Designing a minibinder against Thermovirga acylphosphatase

The binder covered a patch of Thermovirga acylphosphatase made up of a glycine-rich loop, the helix that follows it, and the strand near the C-terminus. The starting design was a minibinder of 94 residues.

Target sequence: MSQKAAHVRIIGHVQGVGFRWQAMLLARSLNIDGWIRNCQDGTVEAFIQGEKDAVTQMLQWLKIGPPRAKVEALEVSWCETGHEIKGFNIIG

Starting binder: MRRRRVSSTADGVTLVAELSDDRVKIFRPGEDADRDALARFVRRDGVWSFYDPYDKTGEPYPVEAGLTAEALAEQVAAALALSVAEMLAILRRR

Predicted complex (target, then binder):
């Protein structure tokens, strides 16, 4: 029903643990558009856009990550919807 | 050593899978399959393991171990926007 969009920074032991791969698989299964990348400072950054409940589920998973991840903080910045991004892709 | 490449485009994004008898590497076109891979799968003793190529420790601990060929195909099919049946057929070819 309603659309939500968010920019997310994921802080912790989150690179090299399959975070981007598993996030992509989940996002696609939830029909979430956006992207995810590793940042030079060791964090992971993502943009997610989709149906309200799907975005909520995605954020809940991002707080945990894959088994080897240790997510210490999740910074969420809500954004306007309507971005022309289709699909969910690893961009870096 | 025999290698194959399969590429697929979904929503304007193309990914390439490079496959050999015991390895699958996923990467973006124009990038290096070893240096810039997004995912690496390795088969040993009949089962597959997933590795994150960005693991900076240099240690070959899998992120996920004990994957069947079907489980691997489900992940790669989702990434390449192929059917699981298509991906299984590709994985089974020599």

All structures and binding outcomes below were computed predictions, and none was measured. Each trial made several mutations in the reference, the best design up to that point, and was compared with it. Mutations always refer to the binder.

Trial 1. The modeled complex suggested that D11G+F50L tightened binding. Binder F50, on a strand, had rested against target G18 and W21, whereas leucine only grazed W21. Glycine at loop position 11 gave up packing on target K86 for faint contact with K86 and N89. These lighter contacts did not explain the gain. The variant became the reference.

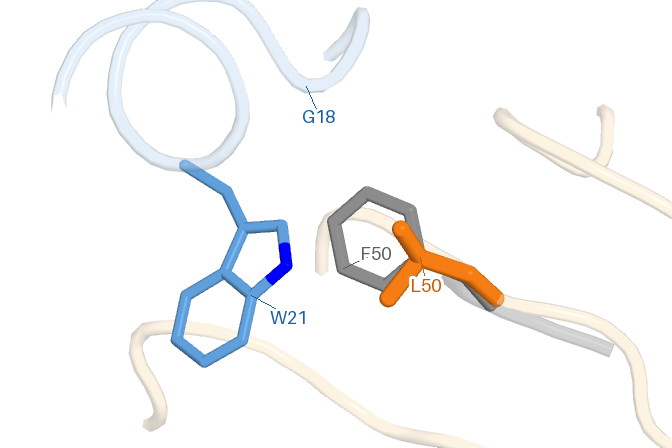
F50L beside target G18 and W21, with the old side chain gray, the new one orange and target residues blue. Dashes in these pictures mark polar contacts in a single prediction; the discussion ignores those that don't recur across predictions.

Trial 2. With Y54A+P62A+A78E+A79N, the predicted complex seemed far more loosely bound. No reliable pose emerged, so only the old contacts offered clues. Binder Y54 had lain against target Q15 and N38, while the helical A78 and A79 had hydrogen-bonded through their backbones to target R28. Larger polar residues may have fitted poorly there. The reference stayed.

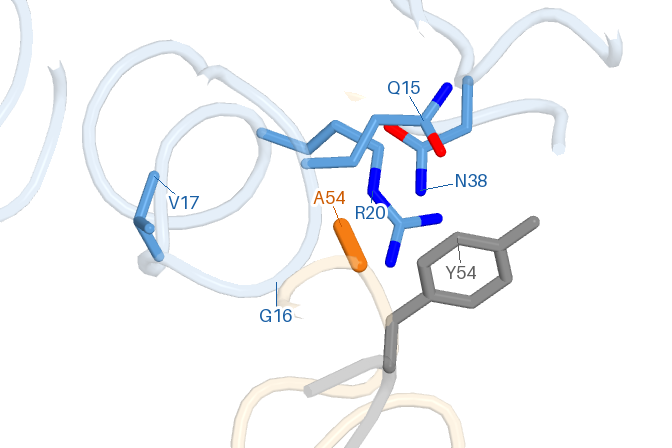
Y54A laid onto the earlier pose, near target Q15, G16, R20 and N38.

Trial 3. V13I+Y61E was a probable improvement in predicted binding. Binder strand position 13 still packed against target N89, now with an extra methyl group. In a binder loop, Y61 had only brushed target R68, but E61 made a backbone hydrogen bond to it. A negative charge near that arginine plausibly helped too. Both mutations were carried forward.

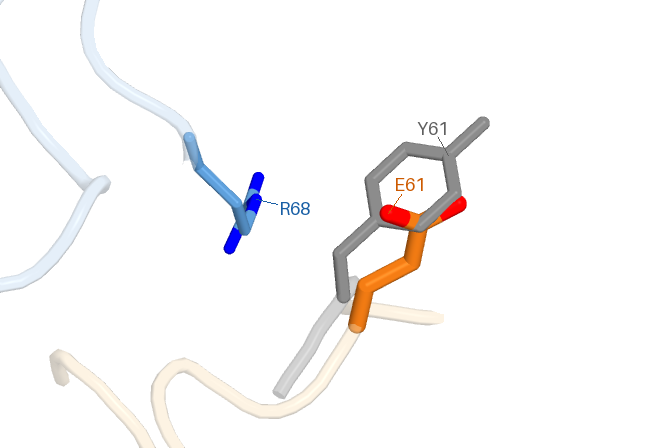
Y61E beside target R68.

Trial 4. D55E+V63N was predicted to be strongly affinity-reducing. Binder D55 had packed on target G16 and formed a salt bridge with R68, but the longer glutamate held neither. N63 traded valine's packing on target V17 and G18 for a hydrogen bond to the V17 backbone and contact with P67. Binder D52 also lost its hydrogen bonds to that loop, suggesting a disturbed fit. Neither mutation was kept.

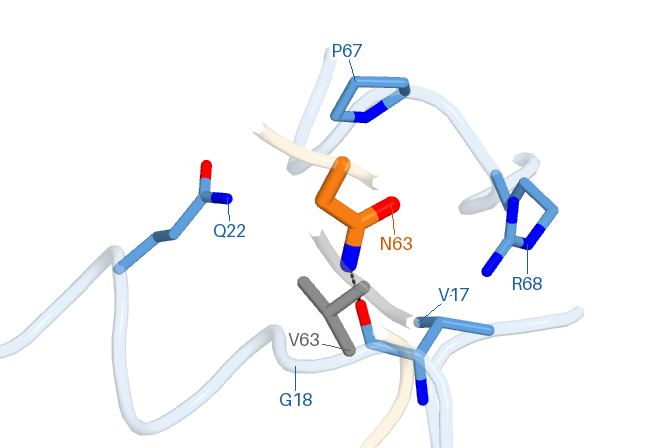
V63N among target V17, G18, Q22, P67 and R68.

Trial 5. Once L50Y+Y54D was introduced, the binder was expected to bind much more loosely. Y50 regained aromatic contact with target G18, and D54 formed a salt bridge with target R20 and a hydrogen bond to N38. However, binder D52 lost its own bridge to R20, so the two carboxylates may have competed for one arginine. The reference was unchanged.

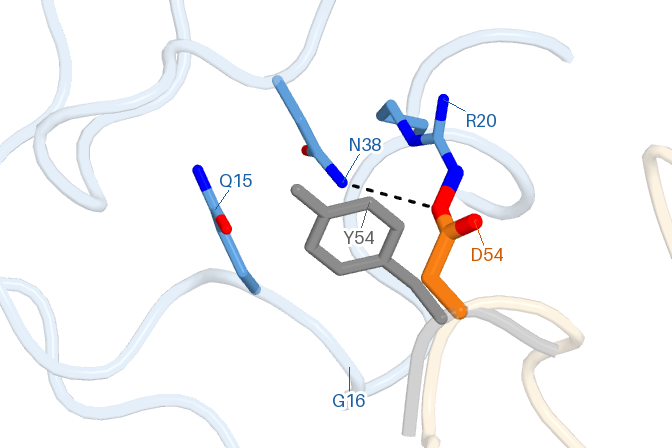
Y54D near target Q15, G16, R20 and N38.

Trial 6. The I13V+R40Y+E61I+Q75L variant looked like a much worse binder in the prediction. Q75, on a binder helix, had hydrogen-bonded to target W21 and packed on L25. Leucine, which has no polar side-chain group, scarcely reached either. I61 kept the backbone bond to target R68 without the charge, V13 still met target N89, and position 40 made no lasting contact. The variant was dropped.

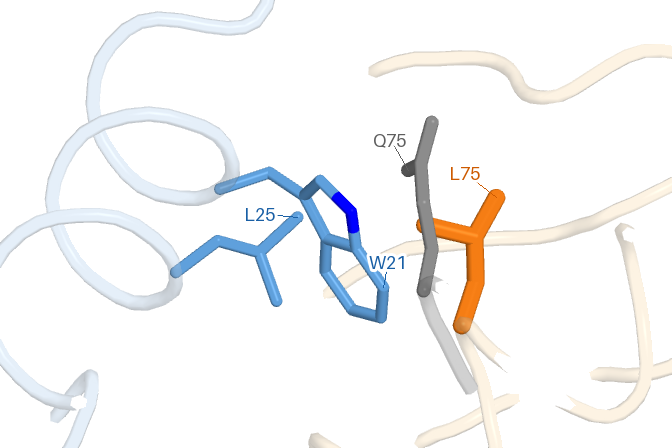
Q75L beside target W21 and L25.

Trial 7. The modeled complex suggested that A39K+F41Y+Y54H greatly loosened binding. Binder A39 and F41, on one strand, had both packed against target W21. The binder now sat differently, with K39 at target I64 and A69, and neither Y41 nor H54 in steady contact. A long, charged lysine probably could not occupy alanine's place against the indole ring. The reference stood.

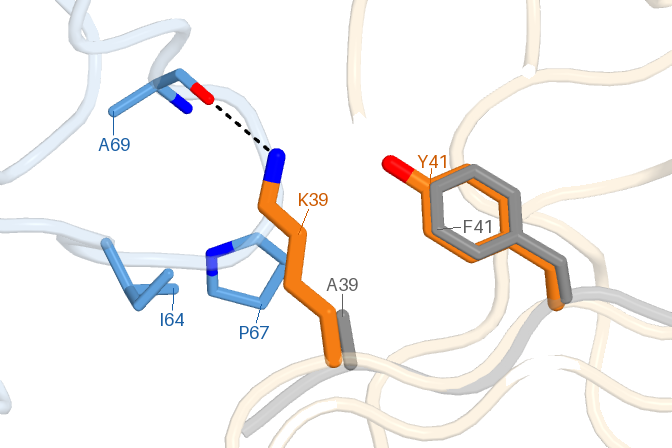
A39K+F41Y near target I64, P67 and A69, with the old binder laid onto the new pose.

Trial 8. With A10H+A33S+Y54T+I90L, the predicted complex seemed more tightly bound. Binder A10 had hardly engaged the target, whereas H10 packed on target R28 and made a backbone hydrogen bond to N89. T54 exchanged tyrosine's packing on target Q15 and N38 for a hydrogen bond to the G16 backbone. Either change may have helped, while binder positions 33 and 90 made no steady contact. All four entered the reference.

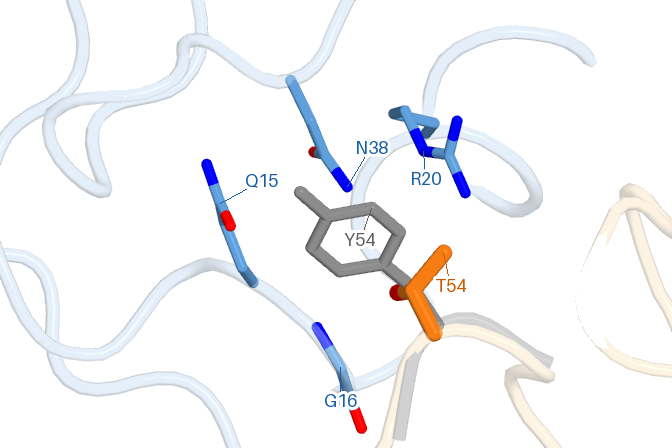
Y54T near target Q15, G16, R20 and N38.

Trial 9. I26L+L38I+A39Q+E61A was a probable impairment, and a large one, in predicted binding. Binder strand positions 26 and 39 still packed on target W21, I38 reached W21 as well as target I90, and A61 made a backbone bond to target R68. The contacts did not account for the loss. The mutations were discarded.

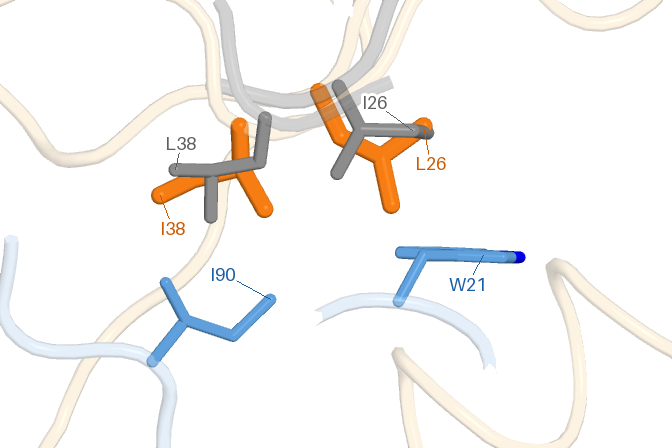
L38I+I26L beside target W21 and I90.

Trial 10. D52N+T54Q+D55H+A78N was predicted to be sharply affinity-reducing. Binder D52 had accepted hydrogen bonds from the backbone of target V17 and G18 and paired with R20, a setting well suited to a carboxylate. With both loop aspartates gone, the pose changed: N52 bonded to the target I90 backbone, Q54 to target R28 and N78 to target Q22. Lost negative charge may have released the loop. The reference remained.

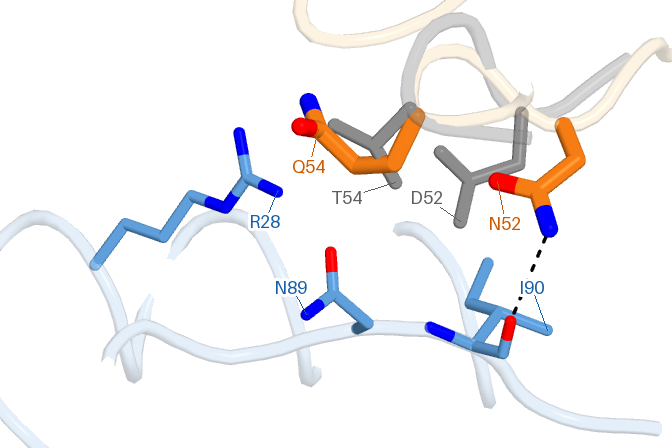
D52N+T54Q near target R28, N89 and I90, with the old binder laid onto the new pose.

Trial 11. Once V63Y+A79W was introduced, the binder was expected to bind far more weakly, and it could not be placed with confidence. Binder V63 had fitted against target V17 and G18, and A79 against target W21. Large aromatic rings probably overfilled one or both sites. Neither was retained.

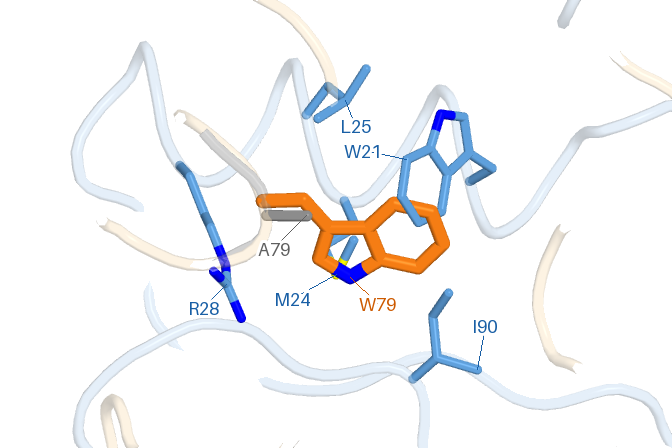
A79W laid onto the earlier pose, among target W21, M24, L25, R28 and I90.

Trial 12. The I13T+I26W+D52N+L80Y variant looked like a far poorer binder in the model, again without a dependable pose. It removed the D52 charge, put a bulky ring where binder I26 had met target W21, and altered the residues facing target N89 and R28. The cause could not be isolated, and the reference stayed.

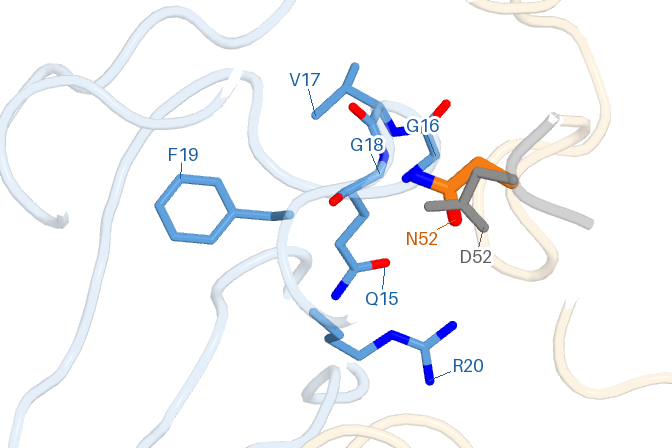
D52N laid onto the earlier pose, beside the target stretch from Q15 to R20.

Trial 13. The modeled complex suggested that D52E+L80F loosened binding considerably. E52 kept the salt bridge with target R20 but lost the backbone bonds to V17 and G18, and F80 lost leucine's faint contact with target R28. The pose shifted, breaking the bonds from binder H10 to target N89 and binder A78 to target R28. Charge alone was apparently insufficient at position 52. The variant was set aside.

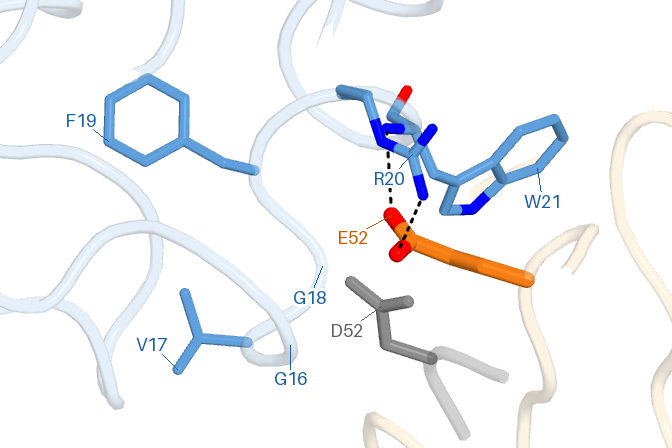
D52E beside the target stretch from G16 to W21.

Trial 14. With Q75L+L80F, the predicted complex seemed much more loosely bound. L75 again lacked the hydrogen bond to target W21, and F80 made no lasting contact. Binder A78 and A79 lost their backbone bonds to target R28, and A79 left W21, suggesting that this end of the helix had loosened. The reference was kept.

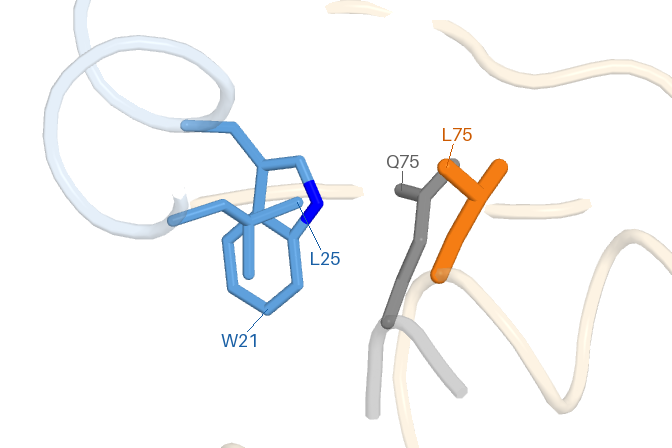
Q75L next to target W21 and L25.

Trial 15. H10A+I13V+T54Y+Q75L was a probable severe impairment in predicted binding. Three mutations restored starting residues. A10 lost its hold on target R28 and its bond to N89, Y54 swapped the target G16 bond for packing on Q15, and V13 still met N89. L75 once more failed to bond to target W21. The missing hydrogen bonds plausibly added up, and nothing was carried forward.

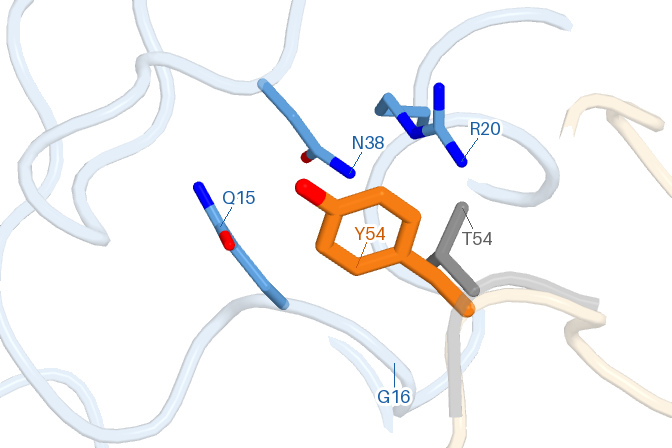
T54Y near target Q15, G16, R20 and N38.

Trial 16. L38N+D52R+E61M+A79S was predicted to be heavily affinity-reducing. The binder took a different pose, in which R52 had left the glycine-rich loop, N38 had left target I90, and S79 had moved to target Q22 and P67. M61 made no steady contact. A positive charge at position 52 would probably have been repelled by target R20. The reference held.

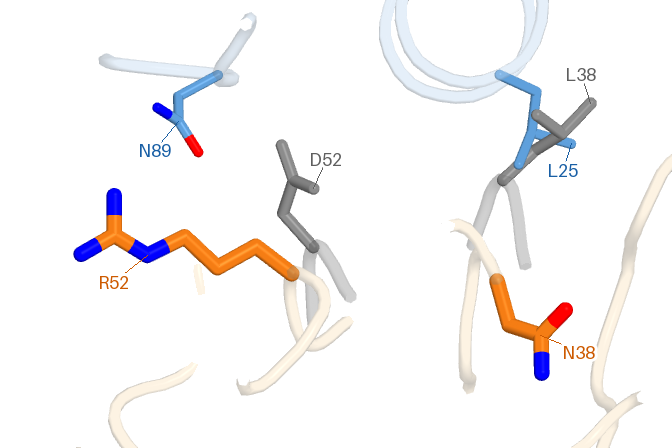
D52R+L38N near target L25 and N89, with the old binder laid onto the new pose.

Trial 17. Once H10N+Q75Y was introduced, the binder was expected to bind much less tightly. N10 only skimmed target R28 and lost the backbone bond to N89. Y75 packed on target W21 and L25 but made no hydrogen bond, which suggested, as the leucine variants had, that nonpolar contact could not replace glutamine's amide. Both mutations were dropped.

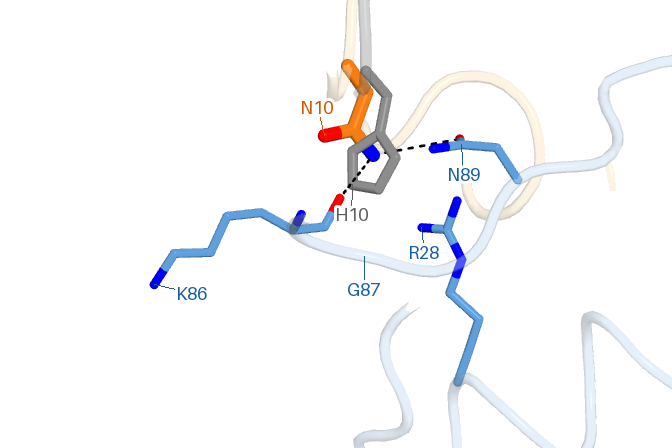
H10N near target R28, K86, G87 and N89, with the old binder laid onto the new pose.

Trial 18. The H10D+L15K+K25R variant looked like a better binder than the reference in the prediction. D10 kept the backbone bond to target N89 and formed a salt bridge with target R28. K15, on the neighboring binder strand, added a hydrogen bond to N89 but brought a positive charge near that arginine, which D10 may have offset. Binder R25 made no steady contact. This became the reference.

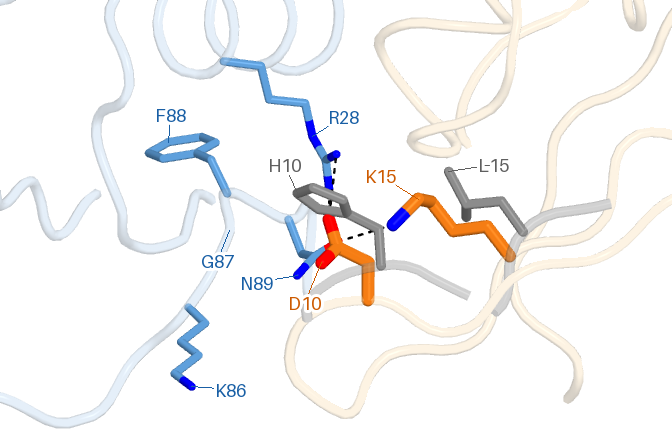
H10D+L15K beside target R28 and the stretch from K86 to N89.

Trial 19. The modeled complex suggested that D52E+P62H greatly loosened binding. This time E52 preserved aspartate's contacts, and H62, like proline, only brushed target R68. Elsewhere, binder D55 left target G16, E61 lost its backbone bond to R68, and L38 left W21. Glutamate's extra methylene may have displaced its neighbors, although P62H could also have reshaped its loop. The reference stayed.

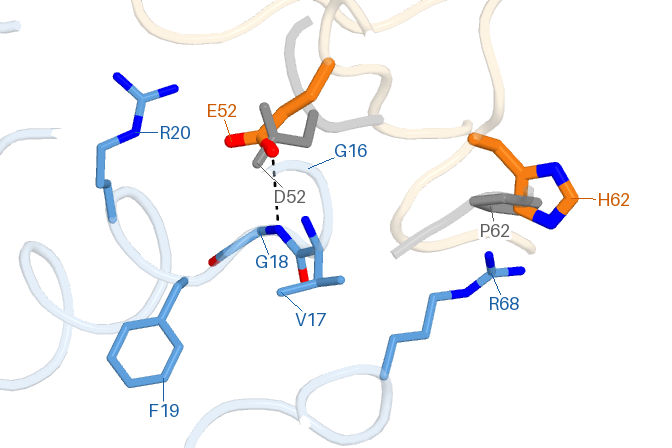
D52E+P62H near target G16, V17, G18, F19, R20 and R68.

The best design came from trial 18. It carried A10D+D11G+V13I+L15K+K25R+A33S+F50L+Y54T+Y61E+I90L and was predicted to bind far better than the start, with a confidently modeled interface.

Final binder: MRRRRVSSTDGGITKVAELSDDRVRIFRPGEDSDRDALARFVRRDGVWSLYDPTDKTGEPEPVEAGLTAEALAEQVAAALALSVAEMLALLRRR

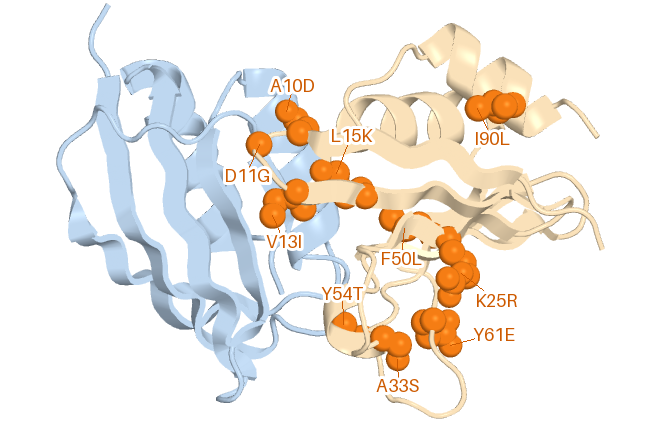
The final complex, with the target pale blue, the binder pale orange and side chains that differ from the start as orange spheres.

Because mutations always came in groups, the lessons for individual positions remained inferences. At the target's glycine-rich loop, the predictions favored aspartate at binder position 52, bonded to the V17 and G18 backbone and paired with R20. Binder D55 and V63 packed alongside it, and threonine was the preferred residue at 54. Around target W21, they favored nonpolar binder residues I26, L38, F41 and L50, small alanines at 39 and 79, and a hydrogen bond from Q75. At the edges, they favored acidic partners for the target's arginines, D10 for R28 and E61 for R68, with binder I13 and K15 meeting target N89.

The predictions disfavored variants that lengthened, neutralized or reversed the charge of binder D52, put another carboxylate at 54, or gave up the Q75 hydrogen bond. They also disfavored larger or more polar side chains at binder positions 39, 63, 78 and 79, where the original small residues lay close against the target.